# Fitting a nanobody to the surface of an HMA domain

The surface covered in this design is one face of a helix, together with the loop leading into it, on a heavy-metal-associated (HMA) domain-containing protein from Actinomycetes. It mixes small and aliphatic side chains with several charged ones. The binder is a 126-residue nanobody. All structures and outcomes described here are computed predictions, and none comes from an experiment.

Target sequence: MGQIVTVQVEGMDCAACGRRLQKVLGRLDGVGAVEADHATGAVRVRFDAGRVDAEALAQLAAEWVEQAGFTVTGTDIGGKEVRS

Starting nanobody: EVQLQASGGGLVQAGGSLRLSCAASGRTASILLMAWFRQAPGKEREFVTAIFWSGGTTSYTDSVKGRFTISRDNAKNTVYLEMNSLKPEDTAVYYCATRDRRNVAPIKNPNNYAYWGQGTQVTVSS

This is the structural model for those sequences.
Amino acid sequence: MGQIVTVQVEGMDCAACGRRLQKVLGRLDGVGAVEADHATGAVRVRFDAGRVDAEALAQLAAEWVEQAGFTVTGTDIGGKEVRS
Amino acid sequence: EVQLQASGGGLVQAGGSLRLSCAASGRTASILLMAWFRQAPGKEREFVTAIFWSGGTTSYTDSVKGRFTISRDNAKNTVYLEMNSLKPEDTAVYYCATRDRRNVAPIKNPNNYAYWGQGTQVTVSS
């Protein structure tokens, strides 16, 4: 079943920044689609829960975002928290 | 290239407590999480608990929730398992295990771990 990890990011100020994070995170095994929204700072990572542990992915994704030079302000599993 | 040393097992009466330790050495920066598995005689290794290296997020198998607590001491690269209210069914060899930080496979499957400590025996008498 497809699930979503949302990484909330500061410093992703432009579409090119978002595309770079999409490329980086898309290289993770078991990840389907990565959607970065530089206007909200949300990076949504779609994955196969049968092949990927959601918490392990959230931790690794946050680390890769920070290694790329951005600041992670939160993570959420389940894709529900992008409203507001 | 990660070495794990588990210790702290022993014989204890039902209702008692033990504290296990798992010390990591070598390339410890490659660790994303540490897990405890246990194996009773004639059974397969089963997941007990895990702690993530950053943030301290934990996971527990249902049968130990509320009784076992996993923790980490970052300065010592050591993970602890505090076991309280022990029951005879907790009798097993306890193993700590880890894997490369890039491995995001399910954490409860022992086949997804590359580095294992030697086991430490926990025996709970009635």
């Amino acid at each position: 079943m497809g699930q979503i990890v949302t990484v909330q990011v500061e410093g992703m100020d432009c579409a090119a920044c978002g595309r770079r994070l999409q490329k980086v995170l898309g290289r993770l095994d078991g990840v389907g689609a990565v959607e970065a929204d530089h206007a909200t700072g949300a990076v949504r990572v779609r994955f196969d829960a049968g092949r990927v542990d959601a918490e392990a992915l959230a931790q690794l994704a946050a680390e890769w975002v920070e290694q790329a030079g951005f600041t992670v302000t939160g993570t959420d599993i389940g894709g529900k928290e992008v409203r507001s | 290239e990660v070495q794990l040393q588990a210790s702290g097992g022993g014989l204890v009466q039902a209702g008692g407590s033990l504290r296990l330790s798992c010390a990591a050495s070598g390339r410890t920066a490659s660790i994303l999480l540490m897990a405890w598995f246990r194996q009773a005689p004639g059974k397969e290794r089963e997941f007990v608990t895990a702690i993530f290296w950053s943030g301290g997020t934990t996971s527990y198998t249902d049968s130990v929730k509320g009784r076992f607590t996993i923790s980490r001491d970052n300065a010592k690269n050591t993970v602890y398992l505090e076991m309280n209210s022990l029951k005879p069914e907790d009798t097993a060899v306890y193993y700590c295990a880890t894997r490369d930080r890039r491995n995001v496979a399910p954490i409860k499957n022992p086949n997804n771990y590359a580095y294992w400590g030697q086991g430490t025996q926990v025996t709970v008498s009635s």

Residues are numbered sequentially along each chain, without an antibody numbering scheme. At the start, the nanobody's CDR1 and CDR2 loops lie against the target helix around E55, A56 and Q59. CDR3 spans from the target's loop residues R51, V52 and D53 to L60 and E63 farther along the helix.

Each round mutates the nanobody and compares the variant with the working design, the best one so far.

## The edge of CDR3 and the CDR2 contacts

Round 1 makes R102I in CDR3, where the arginine only grazes target L60. Predicted binding is essentially unchanged, and the working design keeps R102. Isoleucine brushes target L60 and W64, probably too lightly for its hydrophobic surface to matter.

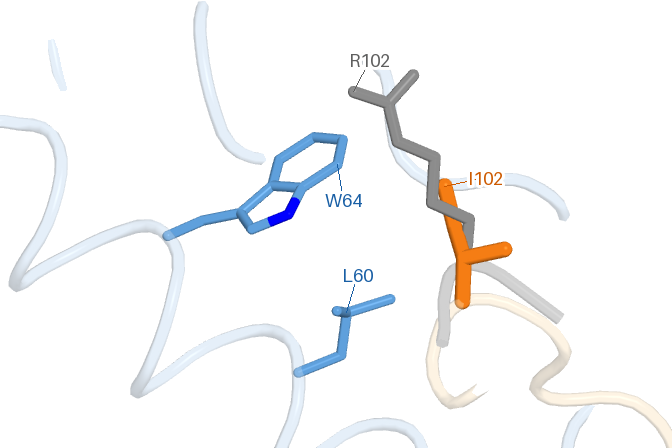
R102I near target L60 and W64, with the old side chain in gray, the new one in orange and target residues in blue. The close-ups each come from a single predicted structure, whose polar contacts are dashed; the text counts only contacts that most of the models share.

In round 2, T57E replaces a CDR2 threonine that rests against target E55 and hydrogen-bonds to it. The mutation is expected to reduce affinity and is dropped. The variant cannot be placed reliably on the target, but repulsion between neighboring carboxylates is a plausible cause.

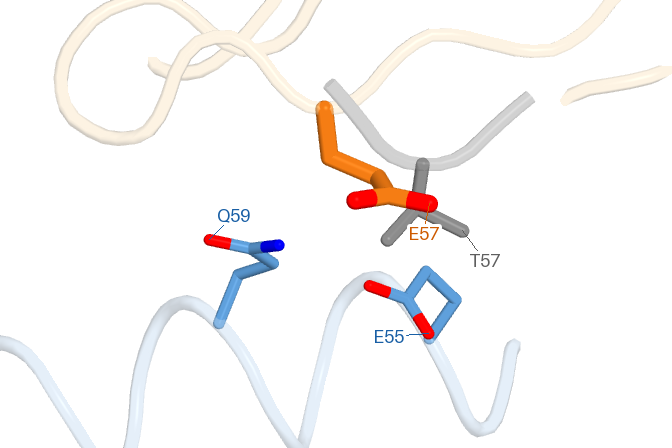
T57E beside target E55 and Q59.

Round 3 tests F52V, also in CDR2. The phenylalanine ring lies across target E55, A56 and Q59. Predicted affinity is lower, and the binding geometry becomes uncertain. Valine is hydrophobic too, but probably too short to cover the same stretch of helix.

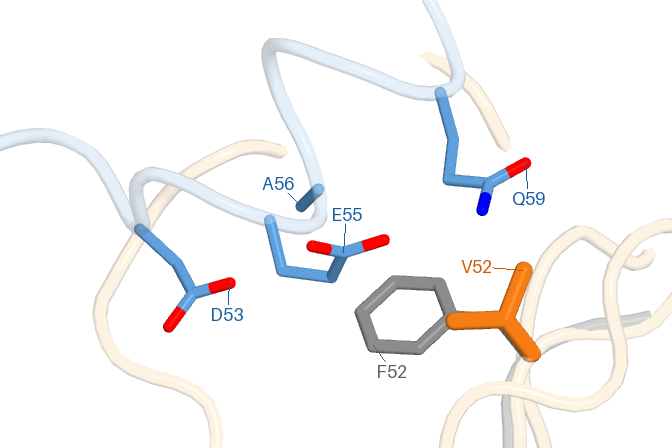
F52V overlaid on the earlier design's pose, with target D53, E55, A56 and Q59.

F52G, in round 4, removes that side chain altogether. This is predicted to impair binding, again without a dependable model of the complex. Glycine presumably leaves the helix uncovered and makes CDR2 more flexible. F52 stays.

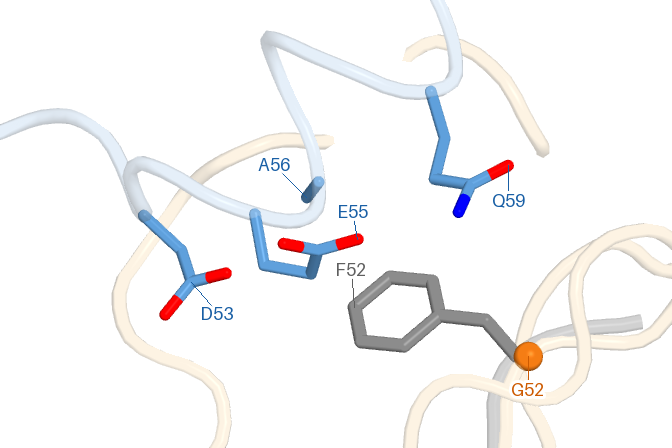
F52G superimposed on the earlier pose, facing target D53, E55, A56 and Q59.

## Contacts along the target's loop and helix

Round 5 combines R99S and P106N in CDR3. R99 makes glancing contact with target A56, while P106 leans on target R51. The pair is predicted to be deleterious and is discarded. No clear binding mode emerges. Losing proline's rigidity could loosen the loop, but the two effects cannot be separated.

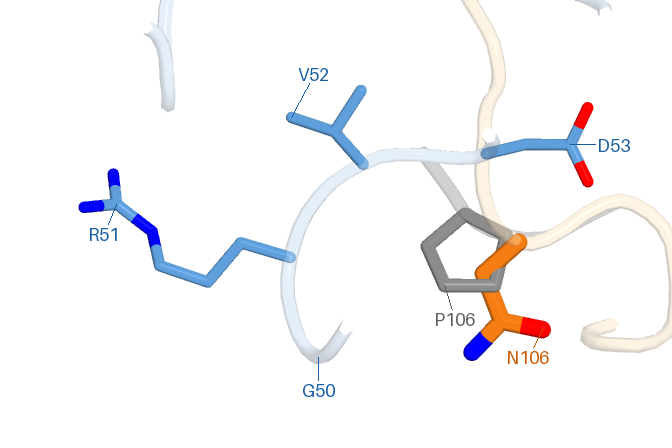
P106N laid onto the earlier pose, next to target G50, R51, V52 and D53.

Round 6 pairs F52I with V104Q. F52 covers the helix, while V104 in CDR3 sits against target V52, A56 and L60 and forms a backbone-to-backbone hydrogen bond with target D53. Predicted binding is reduced, so neither mutation is kept. The variant's position is unresolved. Both the loss of the ring and a polar amide among nonpolar neighbors could contribute.

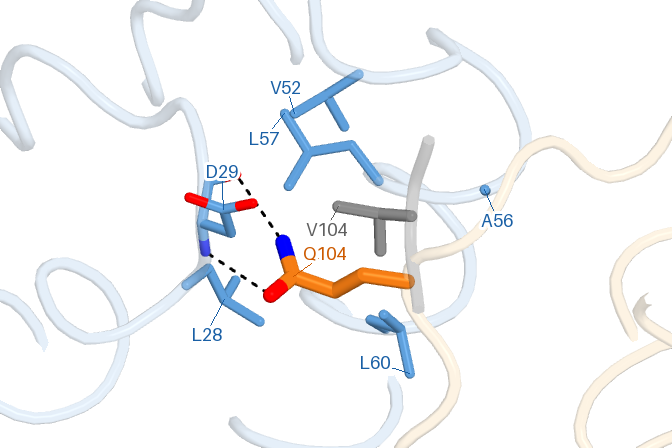
V104Q among target L28, D29, V52, A56, L57 and L60.

With T57H, round 7 returns to the threonine that hydrogen-bonds to target E55. The mutation is predicted to be neutral, and T57 is retained. The modelled placement is too doubtful to say what histidine touches. Together with round 2, this suggests that threonine itself is replaceable and that glutamate's charge may be the difficulty.

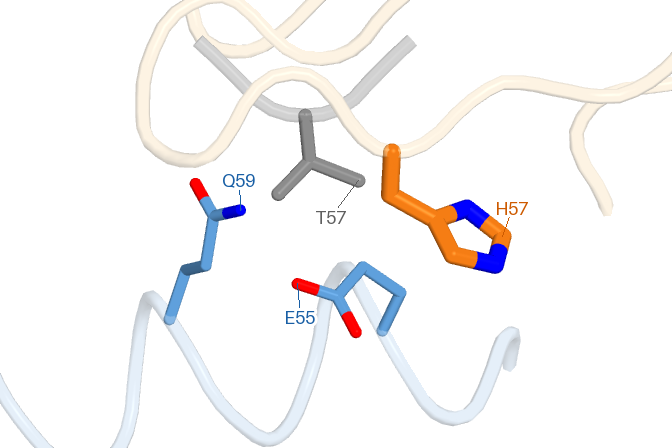
T57H alongside target E55 and Q59.

Round 8 introduces L33V in CDR1 and F52Y in CDR2. L33 has no persistent contact with the target, whereas F52 spans target E55, A56 and Q59. Together the mutations are expected to enhance affinity, and both enter the working design.

Tyrosine preserves the ring's contacts, extends them to target D53 and hydrogen-bonds to that residue. Its hydroxyl is a natural donor for a carboxylate, which offers a likely explanation. V33 makes no lasting target contact, but it could influence loop shape, so the gain belongs to the pair.

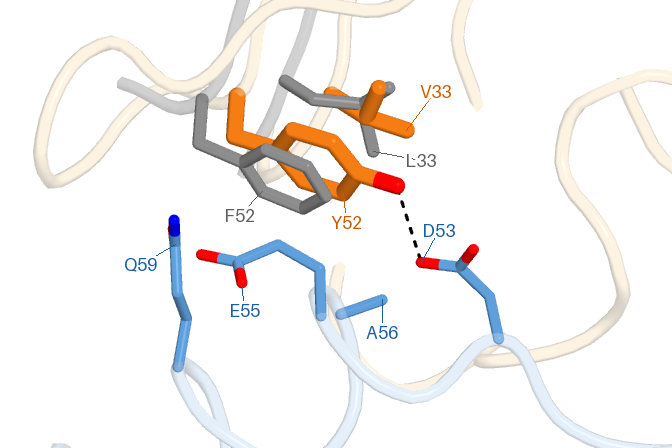
The F52Y and L33V variant, with target D53, E55, A56 and Q59.

Round 9 makes Y52S and R99H, replacing the tyrosine bonded to target D53 and the arginine that skims target A56. Predicted affinity is much lower, and the pair is set aside. The complex is poorly defined. Serine keeps a hydroxyl but lacks the ring's reach and surface, although R99H may share the responsibility.

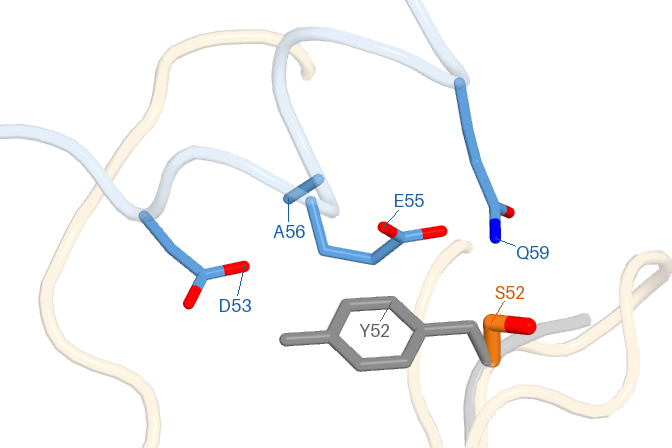
Y52S placed on the earlier pose, with target D53, E55, A56 and Q59.

In round 10, Y52R alone replaces the ring that contacts target D53, E55, A56 and Q59. The change is predicted to impair binding, and Y52 remains. No trustworthy arrangement is found. Arginine could in principle pair with the nearby acids, but complementary charge apparently does not substitute for a flat, rigid ring.

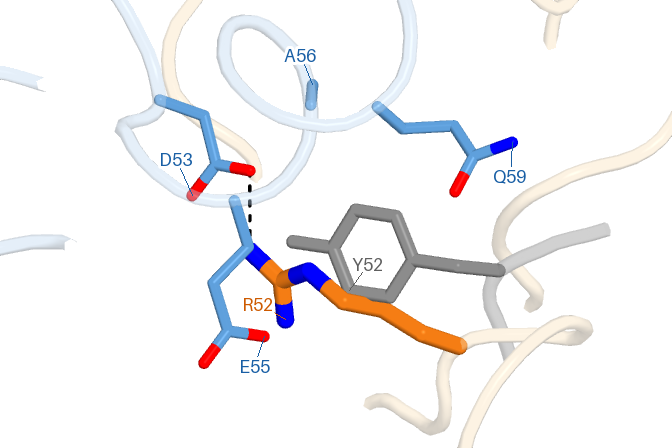
Y52R opposite target D53, E55, A56 and Q59.

Round 11 shortens two side chains through L32A and I107S. L32 in CDR1 touches target A56, and I107 in CDR3 rests on target D53. The combination is predicted to be strongly deleterious and is rejected. With no settled model of the complex, lost nonpolar contact at either or both positions is only an inference.

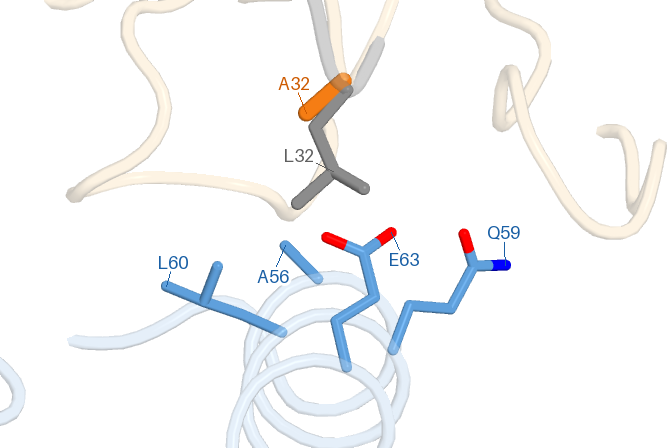
L32A overlaid on the earlier pose, near target A56, Q59, L60 and E63.

Round 12 tries R102Y with A105L, both in CDR3. In the current working design, R102 lies against target W64, and A105 lightly touches target R51 and D53. Predicted binding is reduced, and both original residues stay. The variant's orientation is uncertain. Added bulk might crowd the loop, but neither mutation is tested alone.

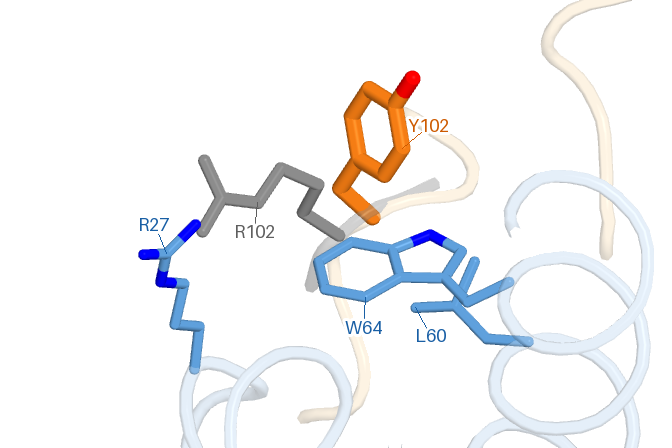
R102Y with target R27, L60 and W64.

## CDR3 and the groove beside the helix

Round 13 makes V104L. The valine now contacts target V52 and A56, and its backbone is hydrogen-bonded to that of target D53. Predicted binding is greatly improved, and L104 joins the working design.

Leucine keeps the backbone bond and the contact with target A56, and exchanges target V52 for L57 and L60. It is one carbon larger than valine and branches farther from the backbone. This probably lets it reach deeper among the target's leucines and bury more hydrophobic surface.

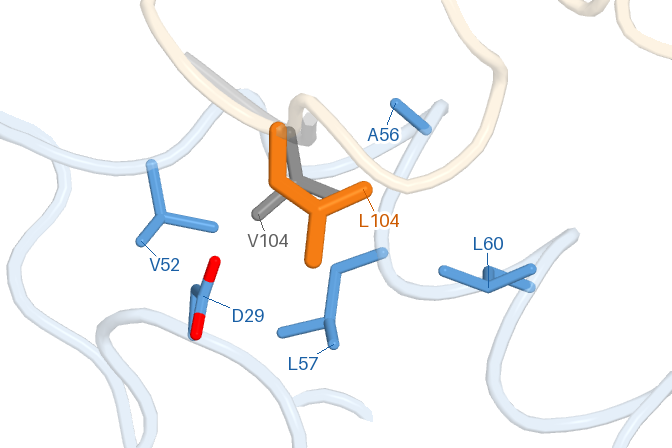
V104L amid target D29, V52, A56, L57 and L60.

I107F, in round 14, puts an aromatic ring in place of the isoleucine resting on target D53. It is expected to reduce affinity sharply and is not adopted. Phenylalanine still touches target D53, and nanobody R99 gains a salt bridge to that residue, but nanobody R102 loses its contact with target W64. These distant changes suggest that the ring shifts CDR3, though the contacts do not fully explain so large a penalty.

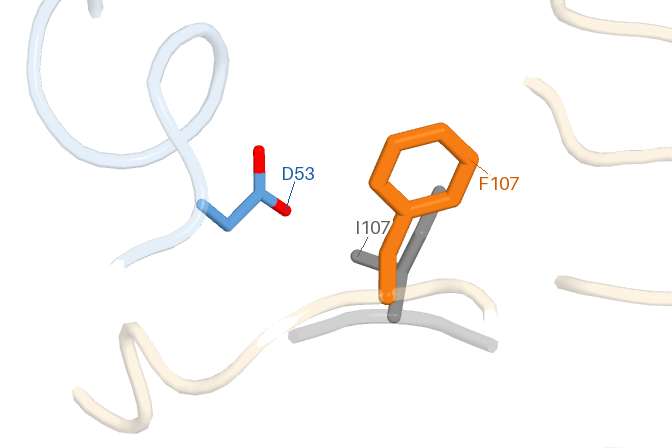
I107F against target D53.

Round 15 combines R101Y and I107P in CDR3. R101 forms a salt bridge with target E63, and I107 lies against target D53. Predicted affinity falls steeply, leaving the working design as it is. The variant has no well-defined placement. Tyrosine cannot form the salt bridge and proline restricts the backbone, so either could be responsible.

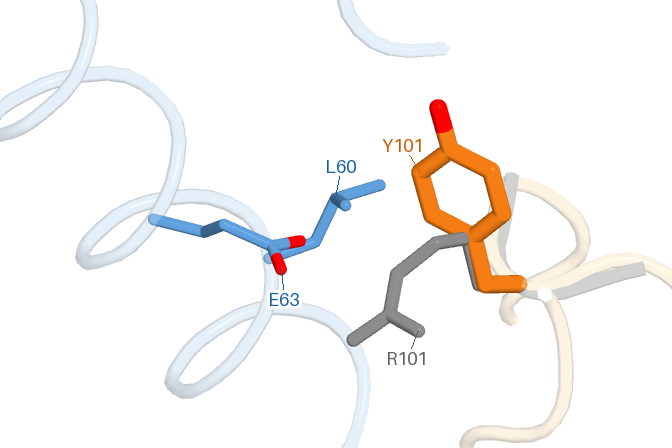
R101Y superimposed on the earlier pose, beside target L60 and E63.

## The nonpolar center and its acidic borders

Round 16 tests Y52E with R102H. Y52 hydrogen-bonds to target D53 and covers E55 and A56, while R102 meets target W64. The pair is predicted to impair binding severely and is abandoned. Its contacts cannot be assigned reliably. Replacing the ring with an acid between target D53 and E55 is likely to be unfavorable, but the share due to R102H is unknown.

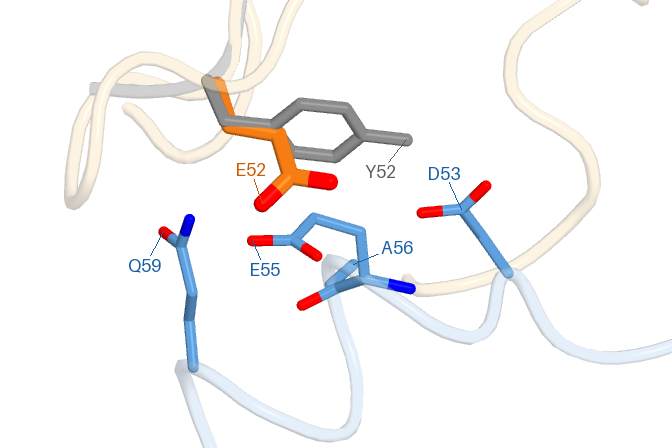
Y52E laid onto the earlier pose, facing target D53, E55, A56 and Q59.

In round 17, L104N exchanges the leucine nestled against target A56, L57 and L60 for a polar residue of similar size. Predicted binding is greatly reduced, so L104 stays.

Asparagine retains the backbone bond to target D53, but turns toward target D29 and V52 and hydrogen-bonds to the D29 backbone. The contacts with the helix disappear. A new hydrogen bond, which must compete with water, seems to be poor compensation for the lost hydrophobic burial.

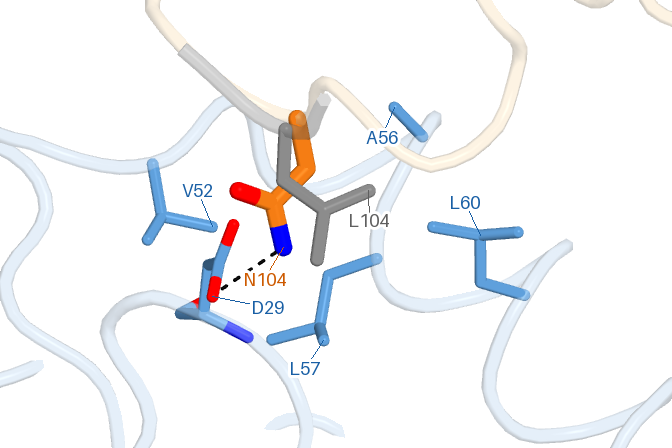
L104N among target D29, V52, A56, L57 and L60.

Round 18 makes Y52N and L104N together, replacing the ring beside target D53 and the leucine against target A56, L57 and L60. Predicted affinity is far lower, and the variant, which lacks a credible binding geometry, is dropped. L104N alone already carries a large penalty, so this says little about Y52N.

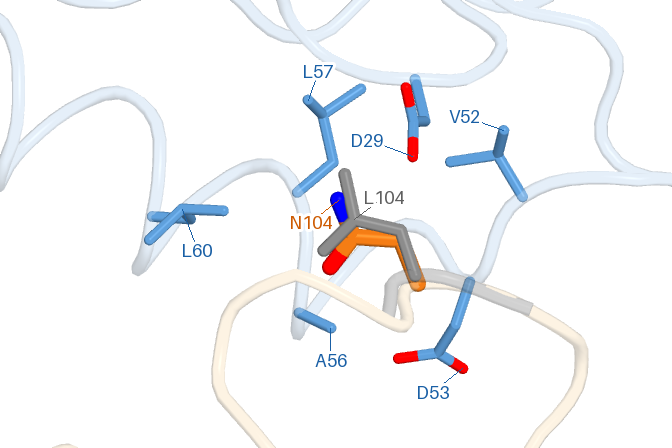
L104N overlaid on the earlier pose, with target D29, V52, D53, A56, L57 and L60.

Round 19 applies R101K to the arginine that forms a salt bridge with target E63. The mutation is predicted to be beneficial and is carried forward. Lysine preserves the bridge and also lies against target L60 and E63, while nanobody L32 gains contact with target L60. The slimmer side chain may let CDR1 and CDR3 settle closer to the helix.

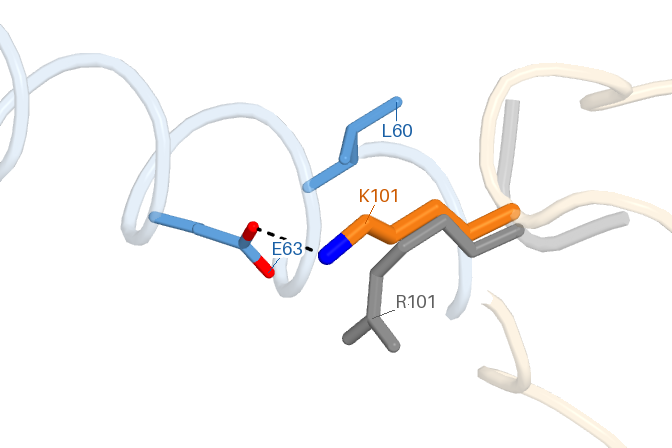
R101K next to target L60 and E63.

## The assembled complex

The best design carries L33V, F52Y, R101K and V104L. Its predicted affinity is much higher than that of the starting nanobody, and its interface is modelled with confidence.

Final nanobody: EVQLQASGGGLVQAGGSLRLSCAASGRTASILVMAWFRQAPGKEREFVTAIYWSGGTTSYTDSVKGRFTISRDNAKNTVYLEMNSLKPEDTAVYYCATRDKRNLAPIKNPNNYAYWGQGTQVTVSS

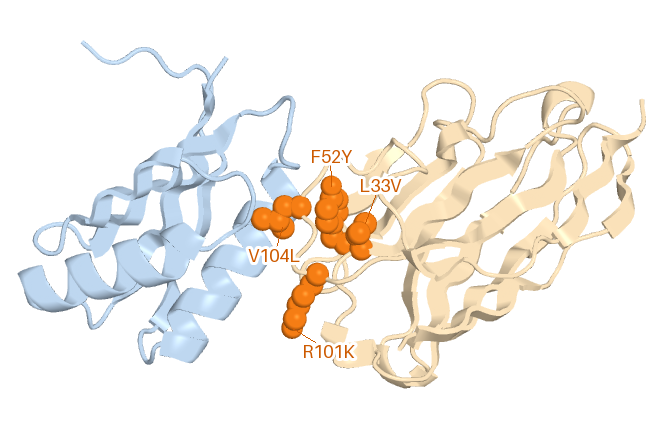
The whole final complex, with the target in pale blue, the nanobody in pale orange and side chains that differ from the start as orange spheres.

## What this target wants from a binder

The predictions favor a hydrophobic center bordered by well-placed polar contacts. Nanobody position 104 does best with leucine, which in the final model touches target L28, A56, L57 and L60 while its backbone pairs with target D53. Position 52 favors an aromatic ring over target E55 and A56, with tyrosine adding a hydrogen bond to target D53. At position 101, a positive charge complements target E63, and lysine is preferred to arginine.

Supporting contacts come from nanobody L32 on the helix, the S54 backbone bonded to target Q59, T57 bonded to target E55, R102 on target W64, P106 on target R51 and I107 on target D53. Their individual importance is less certain, and positions 57 and 102 each accept a substitution with little predicted change.

The predictions argue against small or charged replacements for the ring at 52, a polar side chain at 104, glutamate at 57 and phenylalanine at 107. An extra hydrogen bond or salt bridge is not expected to help when it comes at the expense of close nonpolar contact with the helix.